# Reading a minibinder interface on a UspA domain

Just past a glycine-rich loop, a valine on the target offers a partner both a hydrophobic side chain and a backbone hydrogen bond. It belongs to a UspA domain-containing protein from a Deltaproteobacteria bacterium, paired here with a 75-residue minibinder. The structures are computed, so every binding effect is a prediction rather than a measurement.

Target sequence: METVKKILAPTDLSELSLIGVRHALEMGRSQGAEVVVYYVIDLGGQWFRRREGIGPVHEMLERHKRMLDGFLRDKFPELMNLVEVRQVVELGATAHNLIVKKAESEGVERIVMSTHGRTGITHLLMGSVSEKVVARAPCPVLVMPAHKRDIAKAA

Starting binder: MRREERVPVSFALLEDGGLLVKVGDQELRIRPEQLLYERPSPDYELLRRVRASEDVVAEIYRKDGRYRVDVYREE

Here is the predicted structure of the unmutated complex.
């Protein structure tokens, strides 16, 4: 088994994406690897459809960073204290491109992600973001399956 | 529009609280003390207006060495 030093764990702050984040944190603990939790906010998301979305982007990113930190500490209180974690928030288009480029720039040795996220379609085996990341990633990708029950519950 | 061949853009929160703005191959690193929270007024300089996706626009303003970046959906 190859030992890794740095892992990228993409998330869109959805329950389904946490499946991948949990496994990344567990791997980080067992192998002593740093986990970069990468919260990608896609420019095409519903929250940009309102005129009220006009405002300073850094304020929005700061708010989302606080949401990410709170979410991770609520869901993984023990793991967050046992693993070296960096939390990164980025807004852009498109999520898979950003994930691939982040993996390259960070020099991560593994990407760990869920099959589905916020826009999961329950009849698909794999969401479009994870599929595209697998096709283009600069390193091995571990894709954690989401069960149909979990997808339906999260919707 | 245009569809598919737009200049890539992204906005990342830096660990020091600053903002990294990427437009194509160009970067603008904004320190936390350089961030403007006030709404743009006529004395703000519009440095760049970028179509970030088919219907999303980013605008970068500067005033007195400080910056504000707005992102919104355009009809």
């Amino acid at each position: 088994m190859e030992t890794v030093k740095k892992i990228l764990a993409p998330t869109d702050l959805s329950e389904l994406s946490l499946i991948g984040v949990r496994h990344a944190l567990e791997m980080g603990r067992s192998q002593g690897a740093e986990v970069v939790v990468y919260y990608v906010i896609d420019l095409g998301g519903q929250w940009f459809r309102r005129r009220e979305g006009i405002g300073p982007v850094h304020e929005m990113l700061e708010r989302h960073k606080r949401m990410l930190d709170g979410f991770l500490r609520d869901k993984f209180p023990e793991l967050m204290n046992l693993v070296e974690v960096r939390q990164v928030v980025e807004l852009g288009a498109t999520a898979h491109n950003l994930i691939v480029k982040k993996a390259e720039s960070e020099g991560v040795e593994r990407i760990v992600m869920s099959t589905h996220g916020r826009t999961g379609i329950t009849h698909l085996l794999m969401g479009s973001v994870s599929e595209k990341v697998v096709a283009r990633a600069p390193c091995p990708v571990l894709v954690m399956p989401a069960h149909k029950r979990d997808i339906a519950k999260a919707a | 529009m245009r569809r598919e061949e737009r200049v890539p853009v992204s906005f990342a929160l830096l660990e020091d609280g600053g903002l990294l703005v990427k437009v194509g191959d160009q970067e603008l690193r904004i320190r936390p003390e350089q961030l403007l929270y006030e709404r743009p007024s006529p004395d703000y300089e519009l440095l760049r207006r970028v179509r970030a996706s088919e219907d999303v626009v980013a605008e970068i303003y500067r005033k007195d060495g400080r910056y504000r970046v707005d992102v919104y959906r355009e009809e």

The binder's first strand pairs with the target strand carrying Val89 and Leu91, while its sixth strand follows the loop up to that valine, target Val57. Every mutation is in the binder, and each variant is compared with the parent, the best design so far.

## 1. Positions 15 and 52

Is this binder improved by Glu15 to Arg and Ala52 to Tyr? It appears not; predicted binding worsens sharply. Loop residue Glu15 forms a salt bridge with target Arg86, while Ala52 only grazes target Leu43 and Ala93. The variant cannot be placed reliably, but setting two arginines face to face is a plausible cost.

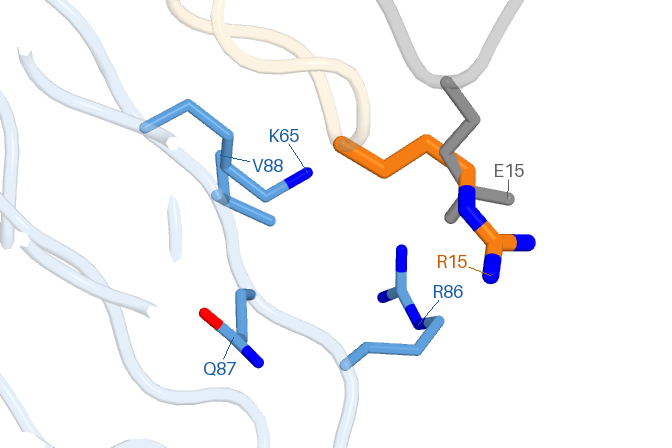
Glu15 to Arg laid onto the parent's pose, with the old side chain gray, the new one orange, and target residues including Lys65 and Arg86 blue. Each close-up shows one of several predicted models, with close polar atoms joined by dashes; some don't hold up in repeat predictions, and the text doesn't count them.

## 2. Positions 10 and 69

Do Ser10 to Arg and Val69 to Leu strengthen the binder's hold? No, modeled binding gets much weaker. Arg10 trades serine's hydrogen bond to target Glu90 for a salt bridge and reaches target Leu98, while Leu69 keeps the contacts with target Val57. However, binder Leu13 loses its backbone bond to target Val89 and its contact with Lys65, and binder Asp70 leaves target Gly55. Disturbed strand pairing may outweigh the new bridge.

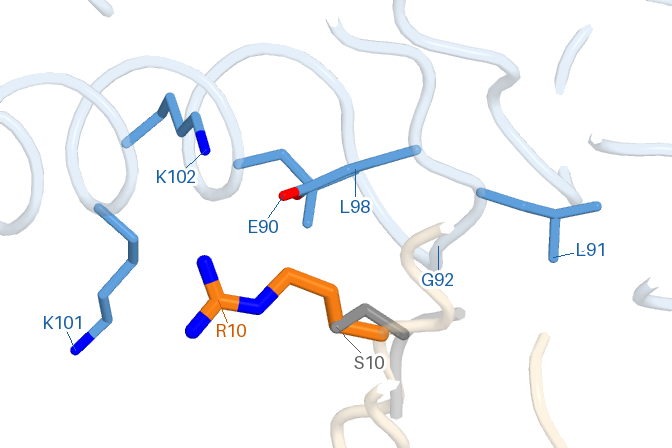
Ser10 to Arg beside target Glu90 and Leu98.

## 3. Positions 12, 36 and 56

Would Ala12 to Thr, Leu36 to Met and Val56 to Tyr mature affinity? No, they erode predicted affinity badly. Ala12 rests against target Glu90, while the other two only skim the target. No dependable pose emerges; tyrosine may be too bulky near target Leu43.

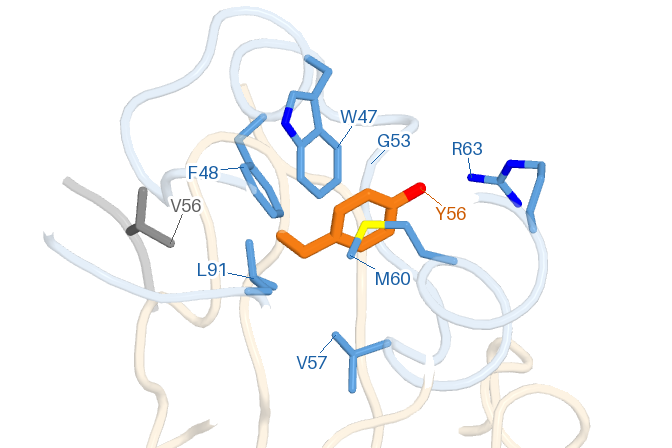
Val56 to Tyr on the parent's pose, with target Trp47, Phe48 and Val57.

## 4. Positions 10 and 71

Can we expect better affinity from Ser10 to Pro and Val71 to Phe? No, computed affinity drops steeply, and the pose becomes uncertain. Proline removes the hydroxyl available to target Glu90 and suits strands poorly. Phenylalanine may overfill valine's place against target Phe48 and Val57.

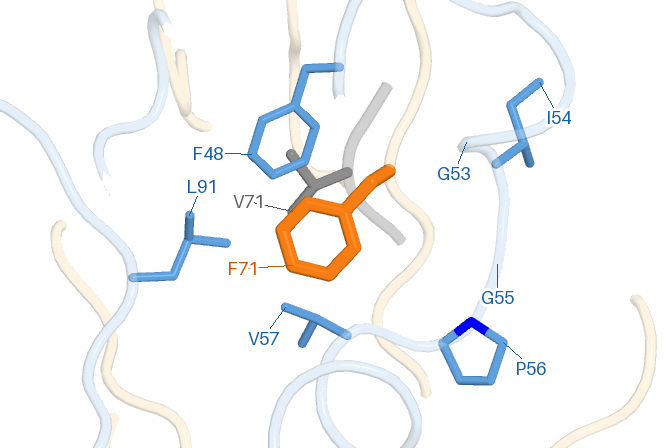
Val71 to Phe on the parent's pose, with target Phe48 and Val57.

## 5. Positions 13, 15 and 68

Do Leu13 to Ile, Glu15 to Asp and Arg68 to Asn leave binding unchanged? No, predicted binding goes far down. In the parent, Leu13 lies against the target helix at Leu61, Glu62 and Lys65, and Arg68 against target Pro56. Without a trustworthy pose, we can only suspect that isoleucine's branching fits poorly or that the shorter aspartate misses target Arg86.

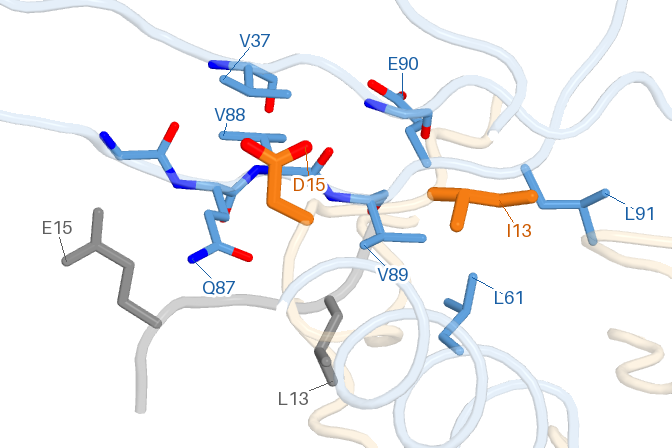
Leu13 to Ile and Glu15 to Asp on the parent's pose, with target Leu61, Arg86 and Val89.

## 6. Positions 68 and 70

Is the binder improved by Arg68 to Lys and Asp70 to Glu? It appears not; modeled binding is far worse, with no settled pose. The original residues lie against target Pro56 and Gly55, respectively. Both mutations preserve charge, suggesting that shape and length matter along this loop.

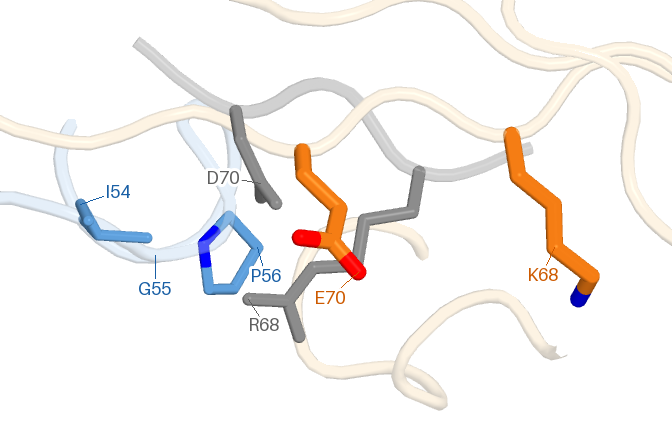
Arg68 to Lys and Asp70 to Glu on the parent's pose, with target Gly55 and Pro56.

## 7. Positions 12, 13 and 19

Do Ala12 to Arg, Leu13 to Pro and Leu19 to Tyr tighten the hold? No, predicted binding gets much weaker. The new contacts are unclear, but proline lacks an amide hydrogen and could break Leu13's backbone pairing with target Val89. Added bulk at the other two positions may also contribute.

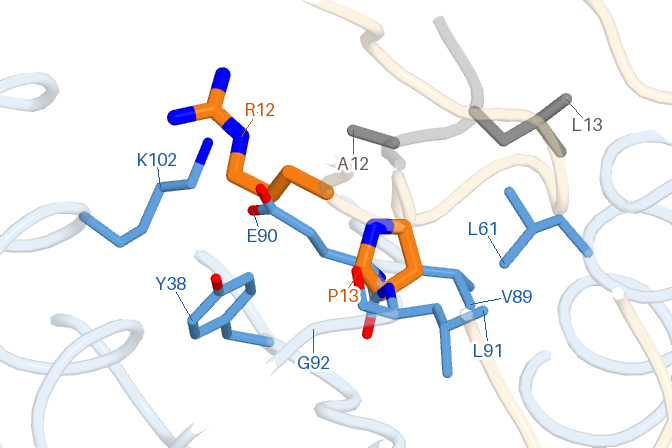
Ala12 to Arg and Leu13 to Pro on the parent's pose, with target Val89 and Glu90.

## 8. Positions 70 and 71

Would Asp70 to Glu and Val71 to Thr count as affinity maturation? No, computed affinity erodes severely, leaving no convincing pose. Threonine resembles valine in shape but would bring a hydroxyl against hydrophobic target Phe48 and Val57. Glu70, shared with variant 6, is equally suspect.

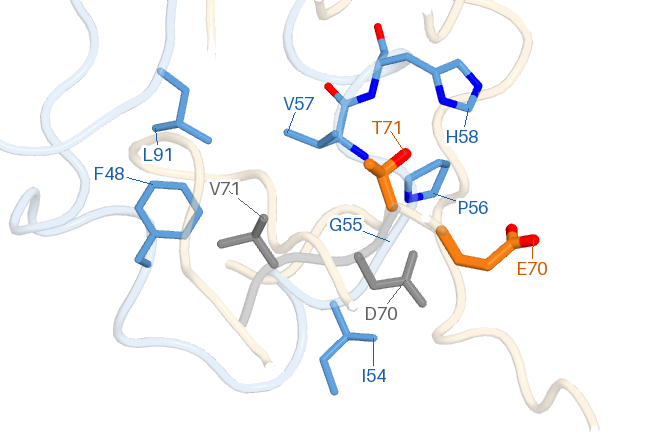
Asp70 to Glu and Val71 to Thr on the parent's pose, with target Phe48, Gly55 and Val57.

## 9. Positions 37, 68 and 70

Might Tyr37 to Ser, Arg68 to Phe and Asp70 to Arg improve affinity? No, predicted affinity plunges, and the binder's placement is uncertain. Serine probably cannot replace the ring of loop residue Tyr37 against target His58 and Glu59. Arg70 also adds length and reverses the charge beside target Gly55.

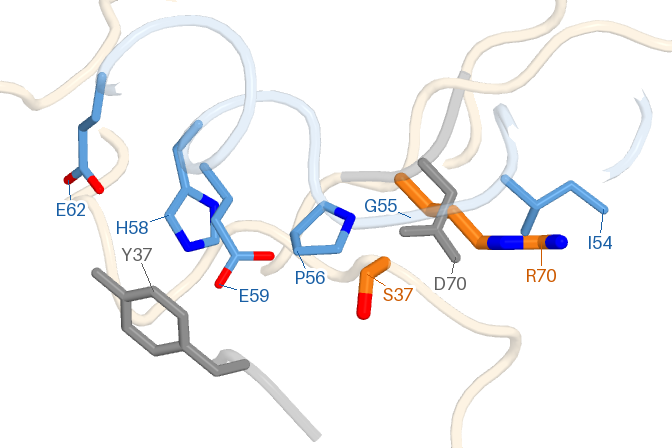
Tyr37 to Ser and Asp70 to Arg on the parent's pose, with target Gly55, His58 and Glu59.

## 10. Positions 10 and 12

Is binding unchanged by Ser10 to Pro and Ala12 to Tyr? No, modeled binding falls heavily. Both small residues sit against target Glu90 in the parent. No reliable pose remains, though proline could distort the first strand and tyrosine could crowd it.

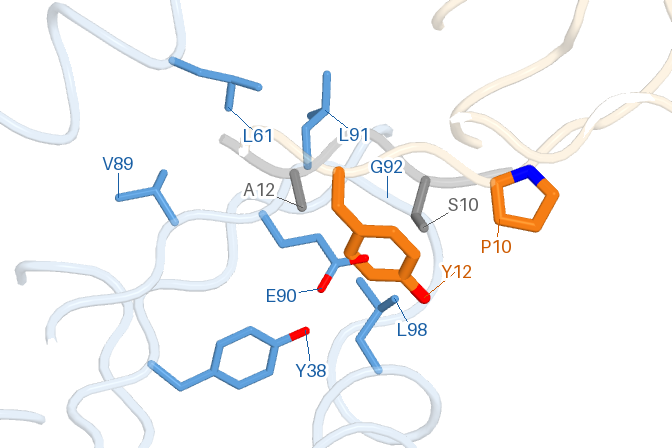
Ser10 to Pro and Ala12 to Tyr on the parent's pose, with target Glu90 and Leu91.

## 11. Positions 10, 11 and 36

Is the design improved by Ser10 to Asn, Phe11 to Val and Leu36 to Arg? It appears not; predicted binding worsens greatly, with no clear pose. Phe11 covers target Val57 and Leu91, where the smaller valine might leave a gap. Asn10 could also disturb the hydrogen bond to target Glu90.

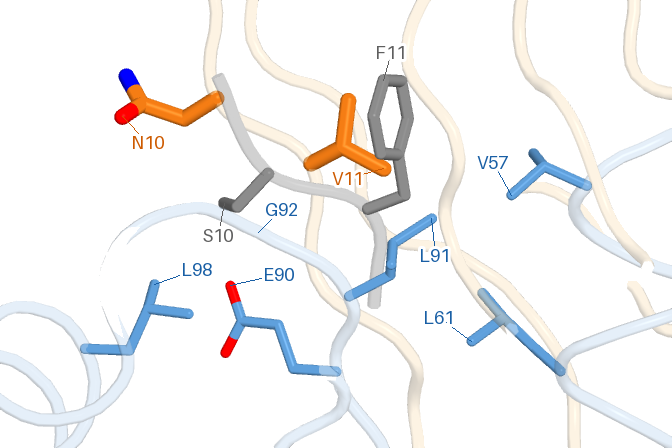
Ser10 to Asn and Phe11 to Val on the parent's pose, with target Val57, Glu90 and Leu91.

## 12. Positions 35, 36 and 71

Do Leu35 to His, Leu36 to Lys and Val71 to Ile strengthen the grip? No, computed binding gets far weaker. Leu35 leans on target His58, which Leu36 only brushes. The variant's pose is unresolved, so either a more polar binder loop or extra bulk against target Phe48 could be responsible.

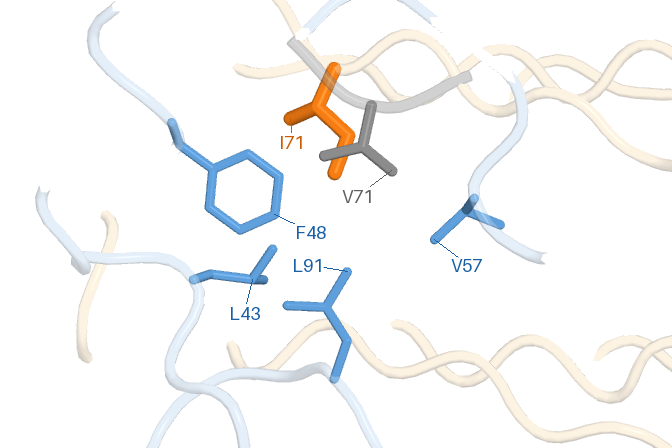
Val71 to Ile on the parent's pose, with target Leu43, Phe48 and Val57.

## 13. Positions 19 and 70

Would Leu19 to Tyr and Asp70 to Trp be affinity-maturing? No, predicted affinity erodes sharply, and no firm pose emerges. Leu19, on the second strand, sits at the fringe of the target helix, while Asp70 meets target Gly55. Large rings may lack room at either spot.

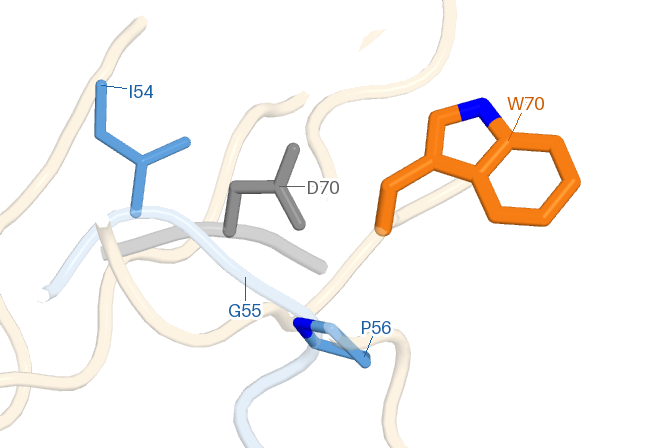
Asp70 to Trp on the parent's pose, with target Ile54, Gly55 and Pro56.

## 14. Positions 53 and 68

Can we expect better affinity from Ser53 to Ala and Arg68 to Tyr? Yes, predicted affinity improves. Position 53 has no persistent target contact before or after. Tyr68 takes over arginine's place against target Pro56, although binder Asp70 loses touch with target Gly55. Aromatic rings often stack well on proline, a possible explanation, but neither mutation is tested alone. Both carry forward into the new parent.

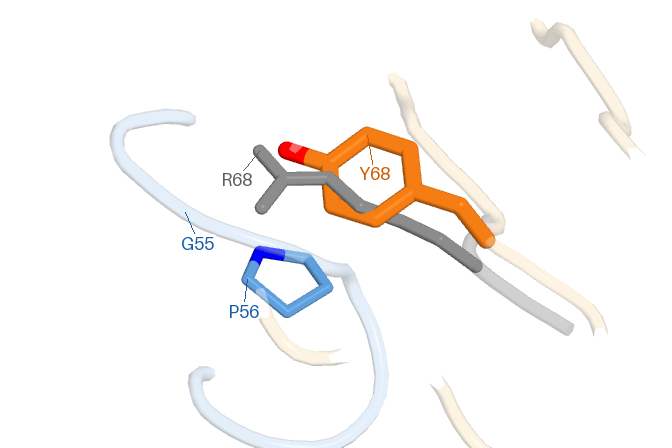
Arg68 to Tyr beside target Gly55 and Pro56.

## 15. Positions 35 and 73

Do Leu35 to Met and Arg73 to Glu leave binding unchanged? No, modeled binding goes down. Met35 retains the contact with target His58. Arg73 lies against target Phe48 in this parent, whereas Glu73 meets target Arg49 without forming a salt bridge. Leaving the aromatic ring may cost more than the opposite charge returns.

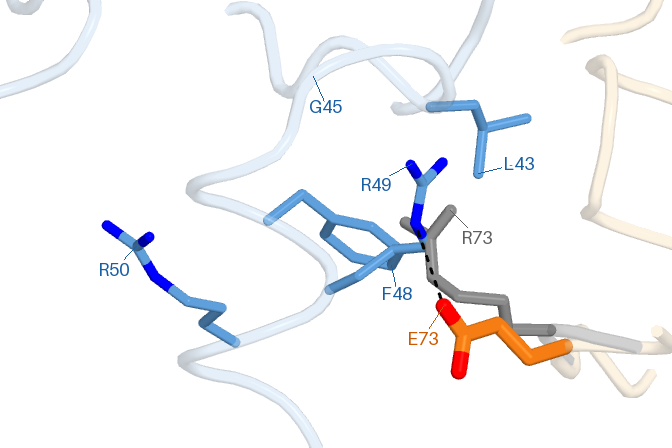
Arg73 to Glu beside target Phe48, Arg49 and Arg50.

## 16. Positions 11, 12 and 72

Is the binder improved by Phe11 to Met, Ala12 to Glu and Tyr72 to Arg? It appears so; predicted binding strengthens. Met11 preserves the packing against target Val57 and Leu91 and the backbone bond to Leu91. Glu12 adds contact with target Val88 and a salt bridge to target Lys102, despite the like charge of Glu90 nearby. Arg72 brushes more of the target loop than tyrosine does.

Elsewhere, binder Asp70 and Val71 gain hydrogen bonds to the backbone of target Gly55 and Ile54, respectively, while binder Leu19 eases off target His58. The new bridge and better-secured loop plausibly help, though the credit cannot be divided. All three mutations join the parent.

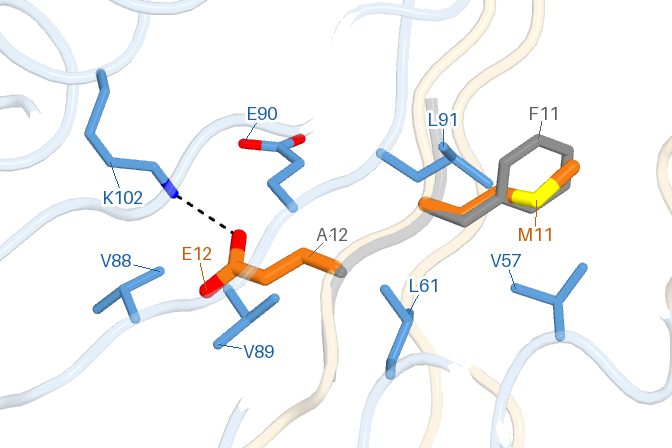
Phe11 to Met and Ala12 to Glu beside target Val57, Glu90, Leu91 and Lys102.

## 17. Positions 37 and 53

Do Tyr37 to Arg and Ala53 to Ile strengthen the hold? No, computed binding gets much weaker, without a dependable pose. Removing the ring against target His58 and Glu59 may hurt, as suspected in variant 9. Isoleucine could also crowd target Leu43 and Gly44, which Ala53 now grazes.

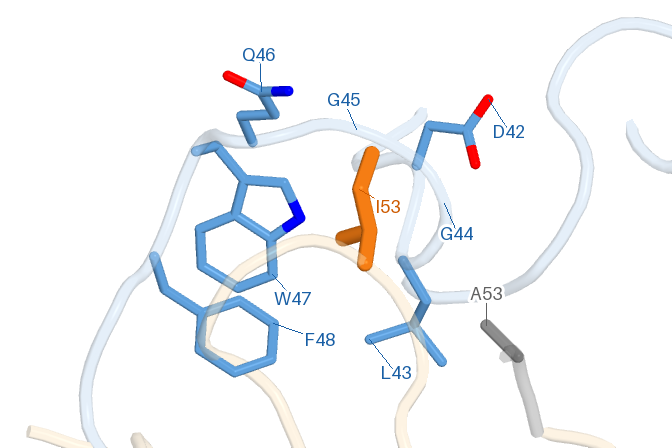
Ala53 to Ile on the parent's pose, with target Leu43 and Gly44.

## 18. Positions 69 and 70

Would Val69 to Phe and Asp70 to Val mature affinity? No, predicted affinity erodes greatly, and the pose is uncertain. Valine's side chain cannot hydrogen-bond where Asp70 engages the backbone of target Ile54 and Gly55. Phenylalanine might also strain position 69's backbone pairing with target Val57.

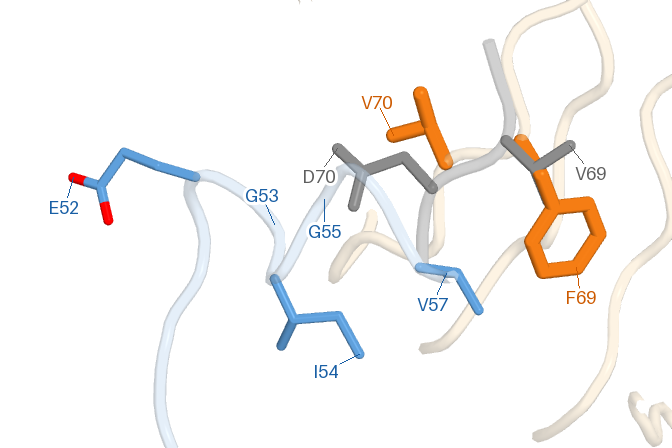
Val69 to Phe and Asp70 to Val on the parent's pose, with target Ile54, Gly55 and Val57.

## 19. Positions 17 and 19

Might Gly17 to Arg and Leu19 to Gln improve affinity? No, modeled affinity drops steeply, with no reliable placement. Gly17 only skims target Glu62, as Leu19 does target His58 and Leu61. Such light contacts do not explain the loss; the binder's own fold may be disturbed.

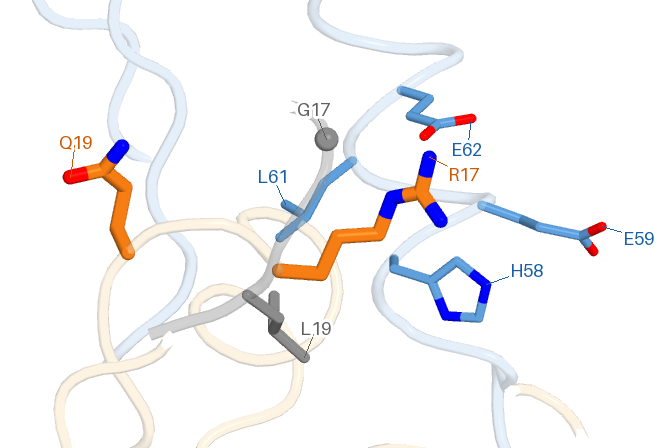
Gly17 to Arg and Leu19 to Gln on the parent's pose, with target His58, Leu61 and Glu62.

## What this target wants

The best design is variant 16, predicted to bind far better than the start. It carries Phe11 to Met, Ala12 to Glu, Ser53 to Ala, Arg68 to Tyr and Tyr72 to Arg.

Final binder: MRREERVPVSMELLEDGGLLVKVGDQELRIRPEQLLYERPSPDYELLRRVRAAEDVVAEIYRKDGRYYVDVRREE

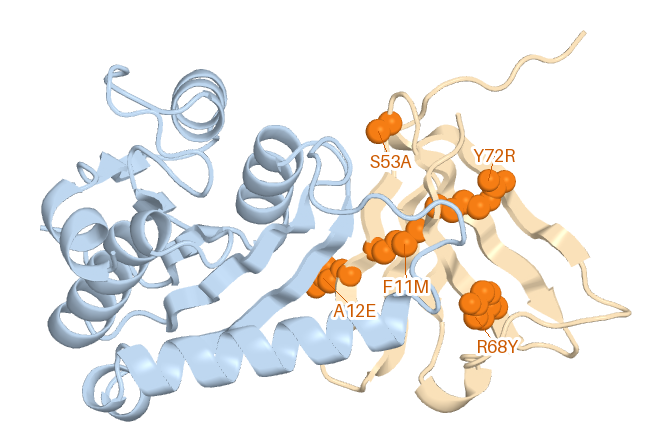
The final complex, with the target pale blue, the binder pale orange and the mutated side chains as orange spheres.

The predictions favor backbone pairing along both the first and sixth binder strands. On the first, they favor small, polar Ser10 at target Glu90, a sizable hydrophobic residue at 11 against target Val57 and Leu91, Glu12 near target Lys102, and Leu13 against the target helix. On the sixth, they favor aromatic Tyr68 at target Pro56, compact valines at 69 and 71 around target Val57, short Asp70 along the loop backbone, and Arg73 against target Phe48. The binder's loops supply acidic Glu15 for target Arg86, plus Leu35 and Tyr37 around target His58.

Because every variant combines mutations, these preferences are inferences. The predictions argue against proline in the first strand, losing the ring at 37, and adding bulk where the binder only grazes the target. They also discourage changing positions 69 to 71, where even conservative substitutions appear only in variants expected to bind far more weakly.